Designing a minibinder against a Bacteroides AbiEii toxin

The site on this target, the nucleotidyl transferase toxin AbiEii of a type IV toxin-antitoxin system from Bacteroides, posed a problem of mixed chemistry. Its largely helical surface placed leucines, valine and threonines beside a cluster of arginines, lysines and aspartates. A binder had to cover the nonpolar patch while accommodating charges of both signs.

Target sequence: MVKVPFSMENSWFSGNSVLTTYVLDELLGTKLRALYQRKKGRDLFDLYKALSTTEVDPEIIVRCYKRYMDFSVSKPPTYKQFMQNMESKMIDPDFMGDMENLLHSDEIYDIQKAYEIVKEKIIDRLIE

Starting binder, 63 residues: MKELIEALKILRKSKDPKVRLMAWILYRDLVDIFQHPGNEEYKFEAVVYERQAEALIHIQFNQ

Structure prediction before any mutation:
Amino acid sequence: MVKVPFSMENSWFSGNSVLTTYVLDELLGTKLRALYQRKKGRDLFDLYKALSTTEVDPEIIVRCYKRYMDFSVSKPPTYKQFMQNMESKMIDPDFMGDMENLLHSDEIYDIQKAYEIVKEKIIDRLIE
Amino acid sequence: MKELIEALKILRKSKDPKVRLMAWILYRDLVDIFQHPGNEEYKFEAVVYERQAEALIHIQFNQ
């Protein structure tokens, strides 16, 4: 692969970056759905990692989440139901232990902090 | 599918941090799905993640 010089800081990355950002926001929308619908701690980790290391749009993430939930369930959860589901997972050994085999040896992961950040930035937007 | 996984391996090394993150998420979840064939719980995930991986690959290799 030929290395392309980085000489057009905004125009090159702006076009490709918009499309890439949209795909990331949509992926995170289905991760938010998965966080509710399954018991995999990796879904929390993925949302946290995106929020902490990249630029994402929580309004688009939530819009995509709602679209996916409308396809997958007849009655999407309320904010209260989502939070009750999360509180149960945060004391569940399978959920809490899911990332132990997935983390690199030098990566530090504070699942409580991750939950607080994901709640503040994304889940709290589900309040009706 | 094997071709999709190979493309994701390349994208895991992208200079774009958003592309790297997406590629690692999709790779991890798709490999997990393939290791559990016939698991009905993964039907929705398989369709969605495959489509999202195809979209990412199209953007990165055709743009």

All structures and outcomes described here were computed predictions, and none was tested experimentally. Each variant was made from the best design so far, the incumbent, and compared with it. The starting binder met the target with its second and third helices.

Leu21Gln, in the binder's second helix, was predicted to be harmful. The glutamine lay against target Lys49 and Ala50 just as the leucine had, although binder Lys18 and Arg28 lost some packing. An alanine and the hydrocarbon stem of a lysine probably offered a polar amide little in return for shedding water.

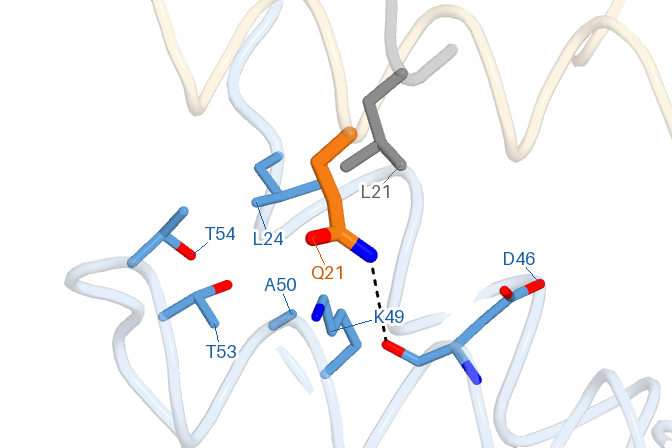
Leu21Gln near target Lys49 and Ala50, with the old side chain in gray, the new one in orange and target residues in blue. These views use one predicted model apiece and draw its polar contacts as dashes; the description keeps to bonds found in a majority of the models.

Glu45Asp and Ile59Leu, made together in the third helix, were predicted to be harmless but brought no gain, and were not kept. The shorter acid retained the salt bridge to target Arg33 and added one to Arg38, while leucine took over the packing against target Leu19. An extra salt bridge thus did not guarantee a better design.

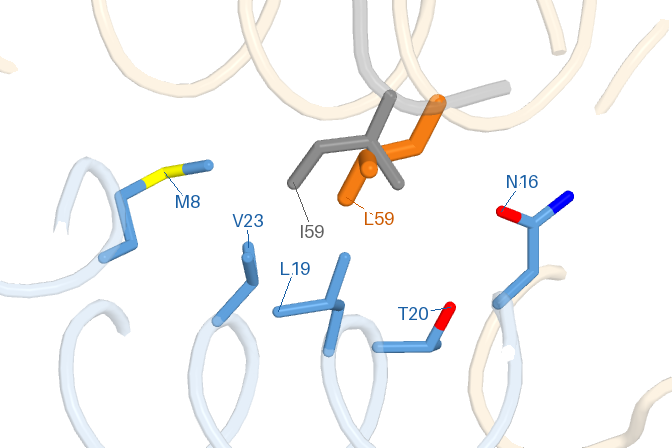
Ile59Leu with target Asn16, Leu19, Thr20 and Val23.

The predicted effect of Ile25Leu, in the second helix, was negative. Both isomers rested against target Leu27 and Asp46, so the contacts did not explain the loss. Moving the side chain's branch point may have altered the fit.

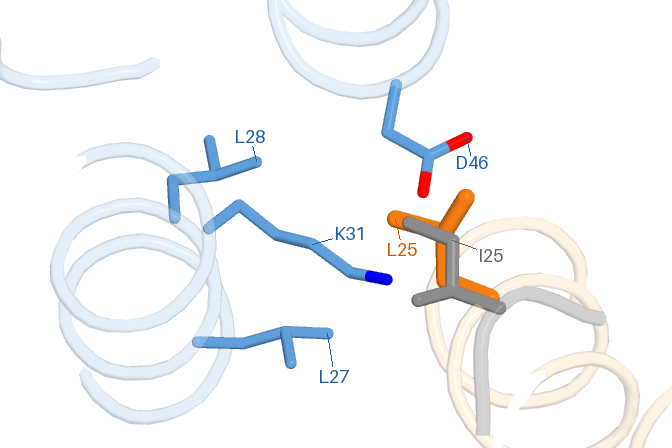
Ile25Leu among target Leu27, Lys31 and Asp46.

Leu26Phe, one position along, was superior by the score and became the incumbent. Like the leucine, the phenylalanine packed against target Leu27, and binder Gln52 gained a hydrogen bond to target Thr30. The broader ring may have covered the nonpolar patch better and helped the third helix settle.

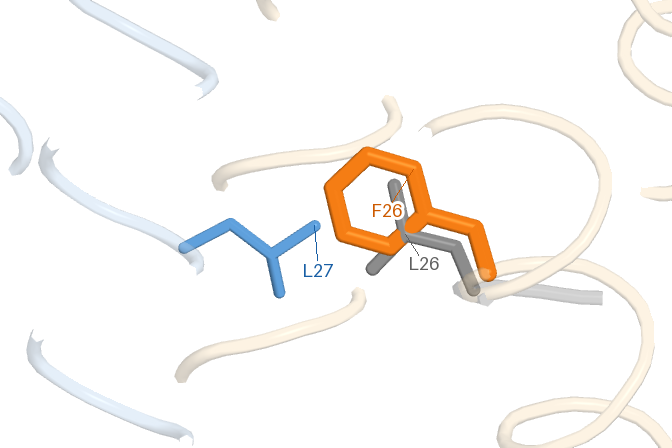
Leu26Phe beside target Leu27.

Gln60His, near the end of the third helix, was inferior by the score. Histidine preserved the hydrogen bond to target Thr20, leaving no obvious local cause. Contacts changed elsewhere: binder Glu41 reached target Arg38 and Lys40, while binder Gln52 came away from target Leu27.

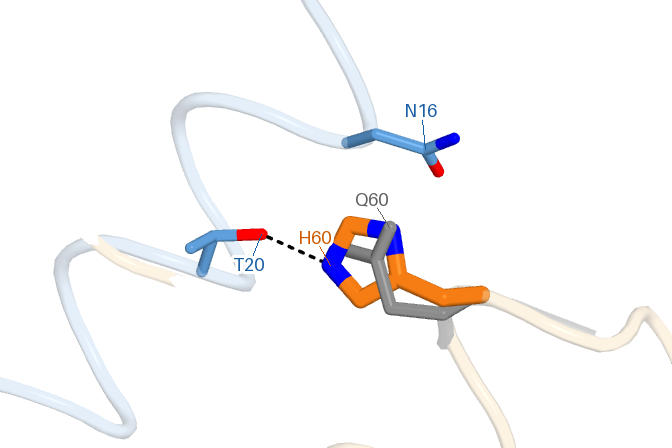
Gln60His with target Asn16 and Thr20.

Combining Ile25Arg with Arg28Asp in the second helix was predicted to be severely harmful, and the binder could no longer be placed reliably on the target. In the incumbent, Ile25 had covered target Leu27 and Asp46, and binder Arg28 had formed a salt bridge with that aspartate. A long cation near target Lys31 and an acid facing Asp46 could each have been repelled, but their effects were not separated.

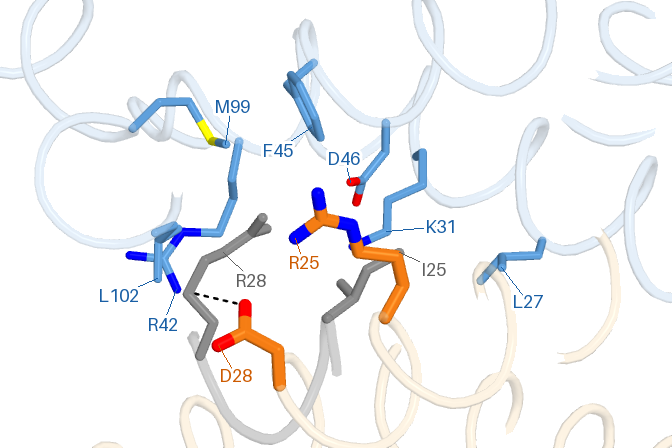
Ile25Arg and Arg28Asp with target Leu27, Lys31, Arg42 and Asp46.

Gln60Glu had a neutral predicted effect, and the incumbent stayed. The hydrogen bond to target Thr20 dwindled to a marginal contact. Since histidine had kept that bond and fared worse, a glutamine-like shape may have mattered more here than the bond itself.

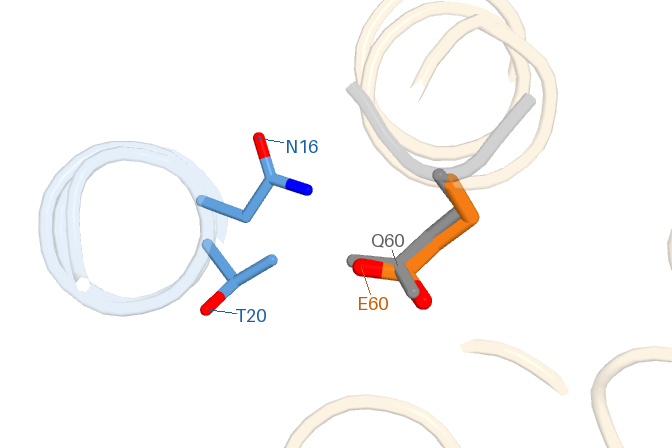
Gln60Glu near target Asn16 and Thr20.

Asp32Glu, in the second helix, was predicted to be harmless and was not adopted. The aspartate had paired with target Arg42, whereas the longer acid found no lasting partner. Meanwhile binder Glu41 gained a salt bridge to target Lys40. Either the original pair contributed little or the new contacts made up for it.

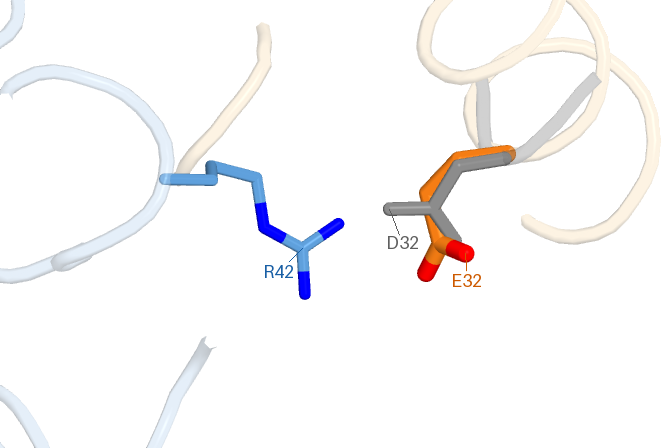
Asp32Glu beside target Arg42.

Asp29Glu, a turn away on the same helix, was level with the incumbent by the score and was set aside. The acid kept its salt bridge to target Lys31 and exchanged Arg42 for Arg38, still close to the target's like-charged Asp43 and Asp46. With several flexible cations in reach, either length of acid apparently found a partner.

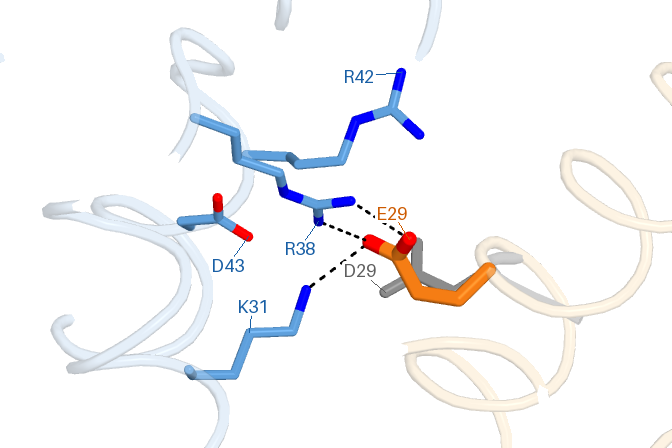
Asp29Glu among target Lys31, Arg38, Arg42 and Asp43.

The predicted effect of Glu45Ala was neutral, so the incumbent stood. Alanine gave up the salt bridge to target Arg33 and only grazed that residue, and binder Asp29 and Asp32 lost their pairing with target Arg42. This suggested that the charge at binder position 45 was dispensable, as often happens when water competes for a salt bridge.

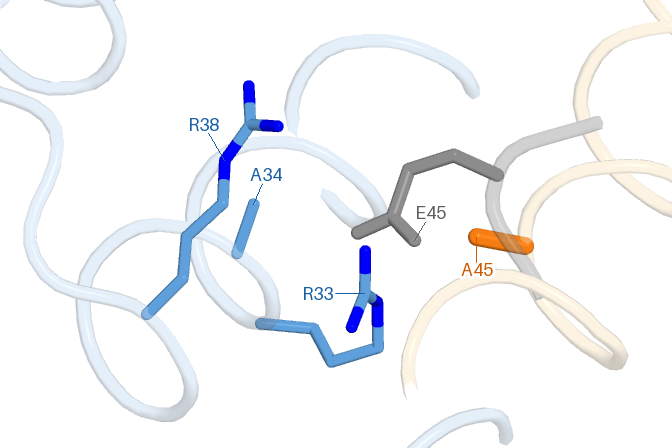
Glu45Ala with target Arg33, Ala34 and Arg38.

Leu21Ser with Gln52Tyr, one replacement in each contacting helix, had a strongly negative predicted effect. Serine left target Lys49 and Ala50 for Leu24. Binder Gln52 had packed against target Leu27 and hydrogen-bonded to Thr30, Tyr68 and the Glu26 backbone, whereas tyrosine lay against target Trp12 instead. A bulky ring probably could not stand in for a compact amide that both donates and accepts hydrogen bonds, although losing the leucine may also have contributed.

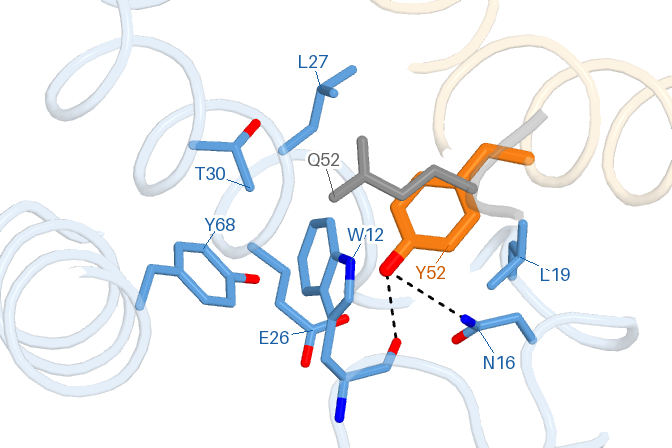
Gln52Tyr with target Trp12, Glu26, Leu27, Thr30 and Tyr68.

Arg28Trp was predicted to be harmful. Tryptophan maintained the packing against target Arg42 and Leu102 and removed a positive charge from beside Lys31 and Arg42, but it forfeited the salt bridge to target Asp46. That pairing seemed to be worth more than relief from the nearby like charges.

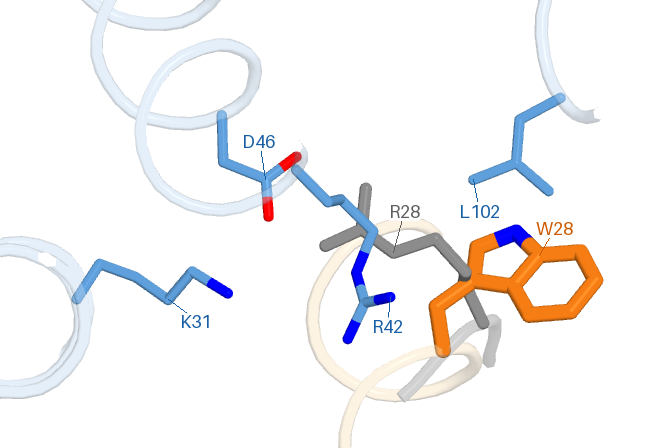
Arg28Trp among target Lys31, Arg42, Asp46 and Leu102.

A variant carrying Met22Ile and Arg28Gln, both in the second helix, was inferior by the score. The flexible methionine had spanned target Thr20, Val23, Leu24 and Leu27, of which the shorter, branched isoleucine reached only Leu24. Glutamine still touched target Arg42 but lost Leu102 and the salt bridge to Asp46. Either replacement could have accounted for the decline.

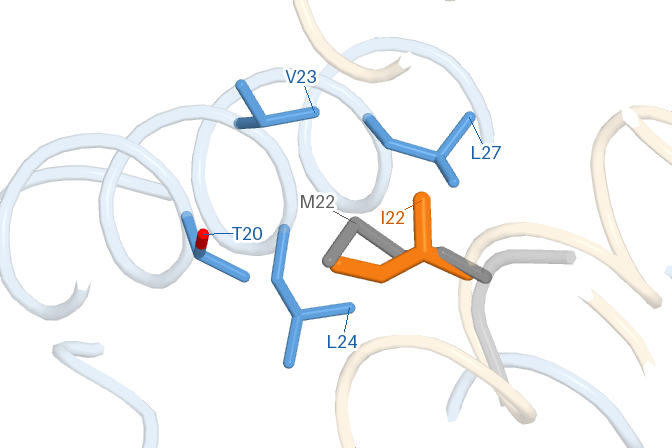
Met22Ile with target Thr20, Val23, Leu24 and Leu27.

Glu45Ile was predicted to be neither helpful nor harmful and was not retained. In place of the salt bridge to target Arg33, isoleucine made only a glancing contact with Ala34, while binder Tyr49 gained a hydrogen bond to target Lys31. Like alanine, it removed the charge without adding much packing.

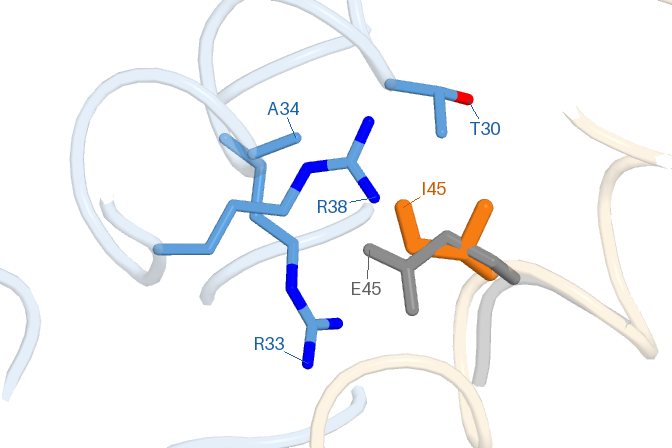
Glu45Ile near target Thr30, Arg33, Ala34 and Arg38.

Glu45Leu had a positive predicted effect and joined Leu26Phe in the incumbent. Leucine traded the salt bridge to target Arg33 for packing against Arg38, and binder Gln52 added packing against target Glu26. An arginine offers a hydrocarbon stem as well as a charge, and leucine's shape may have let it use that surface where alanine and isoleucine had not.

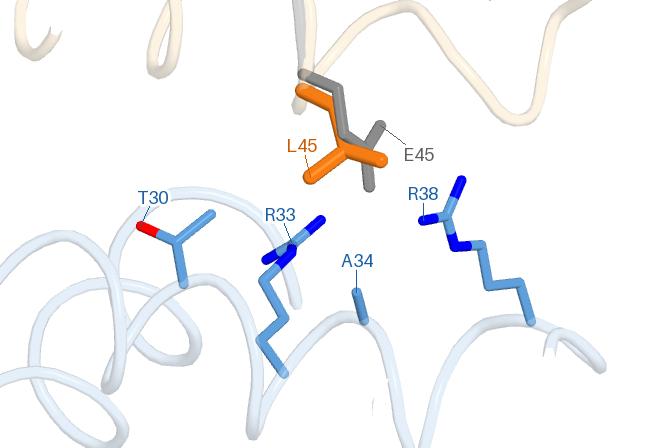
Glu45Leu near target Thr30, Arg33, Ala34 and Arg38.

Asp29Glu, repeated on this new incumbent, was again predicted to be harmless and again left out. Glutamate held the salt bridges to target Lys31 and Arg38 and added Arg42, but remained near Asp43 and Asp46. The additional pairing brought no net benefit in this region of mixed charge.

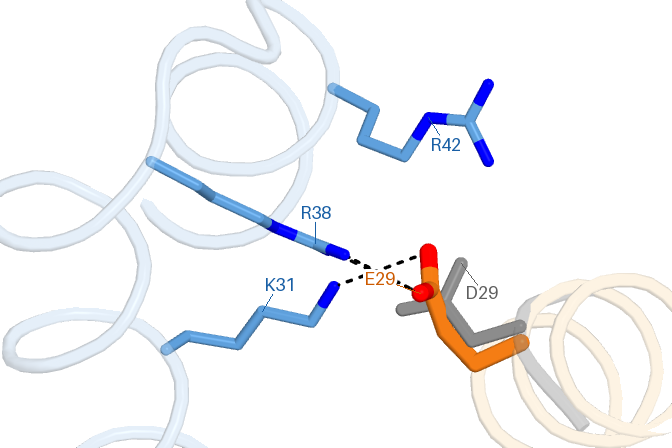
Asp29Glu with target Lys31, Arg38 and Arg42.

Gln60Arg was far inferior by the score. Arginine abandoned the hydrogen bond to target Thr20 and lay against Trp12, and the whole binder shifted. Binder Met22 lost its contact with target Thr20, and binder Asp29 its salt bridge to target Arg38. Taken with the histidine and glutamate variants, this suggested that the position tolerated little beyond glutamine's size and shape.

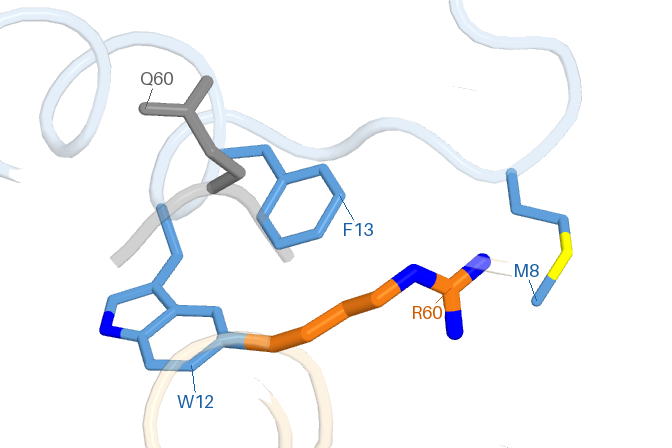
Gln60Arg with target Met8, Trp12 and Phe13, the old binder overlaid on the new pose.

Ile25Ser in the second helix and Tyr42Asp in the third were together predicted to be helpful, and both were carried forward. Serine replaced packing against target Leu27 and Asp46 with hydrogen bonds to Lys31 and Asp46. The tyrosine had only brushed target Arg38 and Lys40, whereas aspartate formed a salt bridge with Arg38. Binder Arg28 also ceased to crowd target Lys31 and Arg42. Both replacements plausibly gave charged target groups better partners, but neither was tested alone.

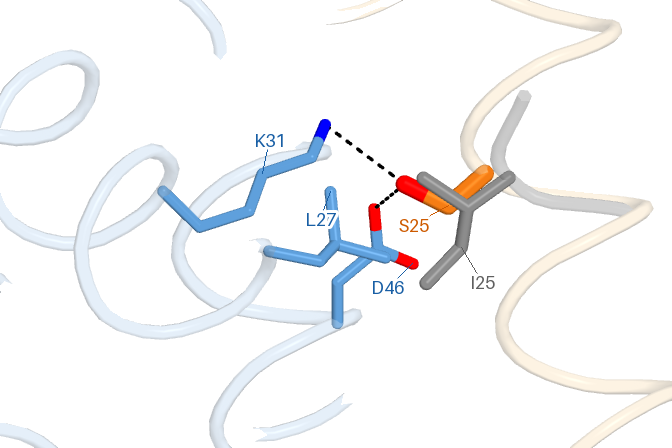
Ile25Ser among target Leu27, Lys31 and Asp46.

For Glu41Asn, in the third helix, the predicted effect was negative. Glutamate had formed a salt bridge with target Arg33 and rested against Gln37, while asparagine made no persistent contact. It probably lacked both the reach and the charge, and the glutamate stayed.

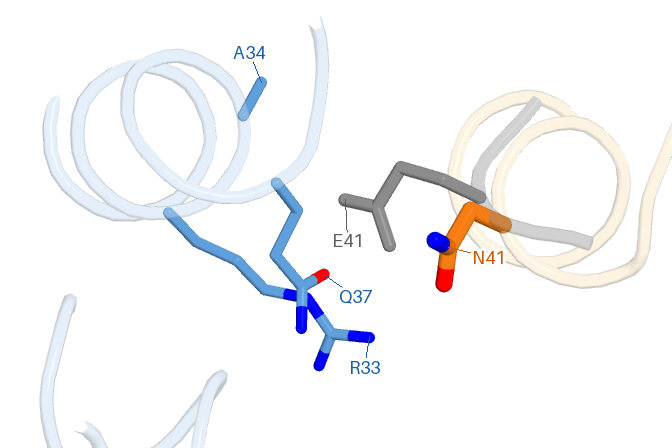
Glu41Asn with target Arg33, Ala34 and Gln37.

The best design therefore carried Ile25Ser, Leu26Phe, Tyr42Asp and Glu45Leu. It was far superior to the starting binder by the score, and its interface was predicted with confidence.

Final sequence: MKELIEALKILRKSKDPKVRLMAWSFYRDLVDIFQHPGNEEDKFLAVVYERQAEALIHIQFNQ

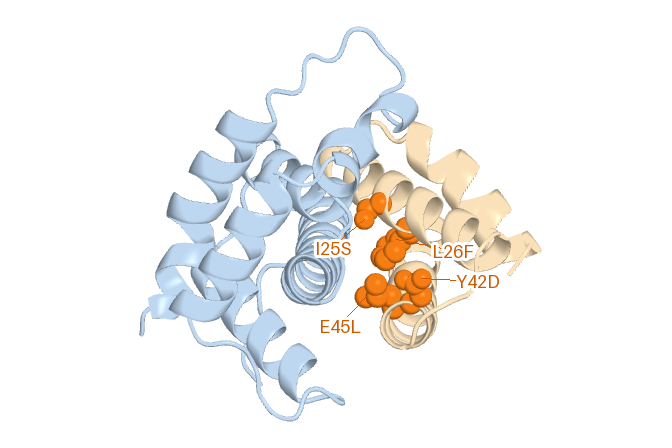
The final complex, with the target in pale blue, the binder in pale orange and side chains that differ from the start as orange spheres.

Overall, the predictions favored nonpolar cover for the target's nonpolar surfaces. Binder Met22 spanned the patch around target Val23 and Leu24, binder Phe26 and Tyr49 lay on target Leu27, and binder Leu21 rested against target Lys49 and Ala50. At binder position 45, leucine against target Arg38 did better than an acid, alanine or isoleucine.

For the polar part of the site, they favored a binder with Arg28 facing target Asp46, Glu41 facing target Arg33, and an acid of either length at position 29. Binder Ser25 and Asp42 were favored as a pair. Binder Gln52 supplied a network of hydrogen bonds, although it, like Met22, was never replaced alone. The changes to avoid in the binder, by these predictions, were a polar residue at 21, leucine at 25, loss of the arginine at 28, asparagine at 41, and histidine or arginine at 60, where a side chain shaped like glutamine fitted best.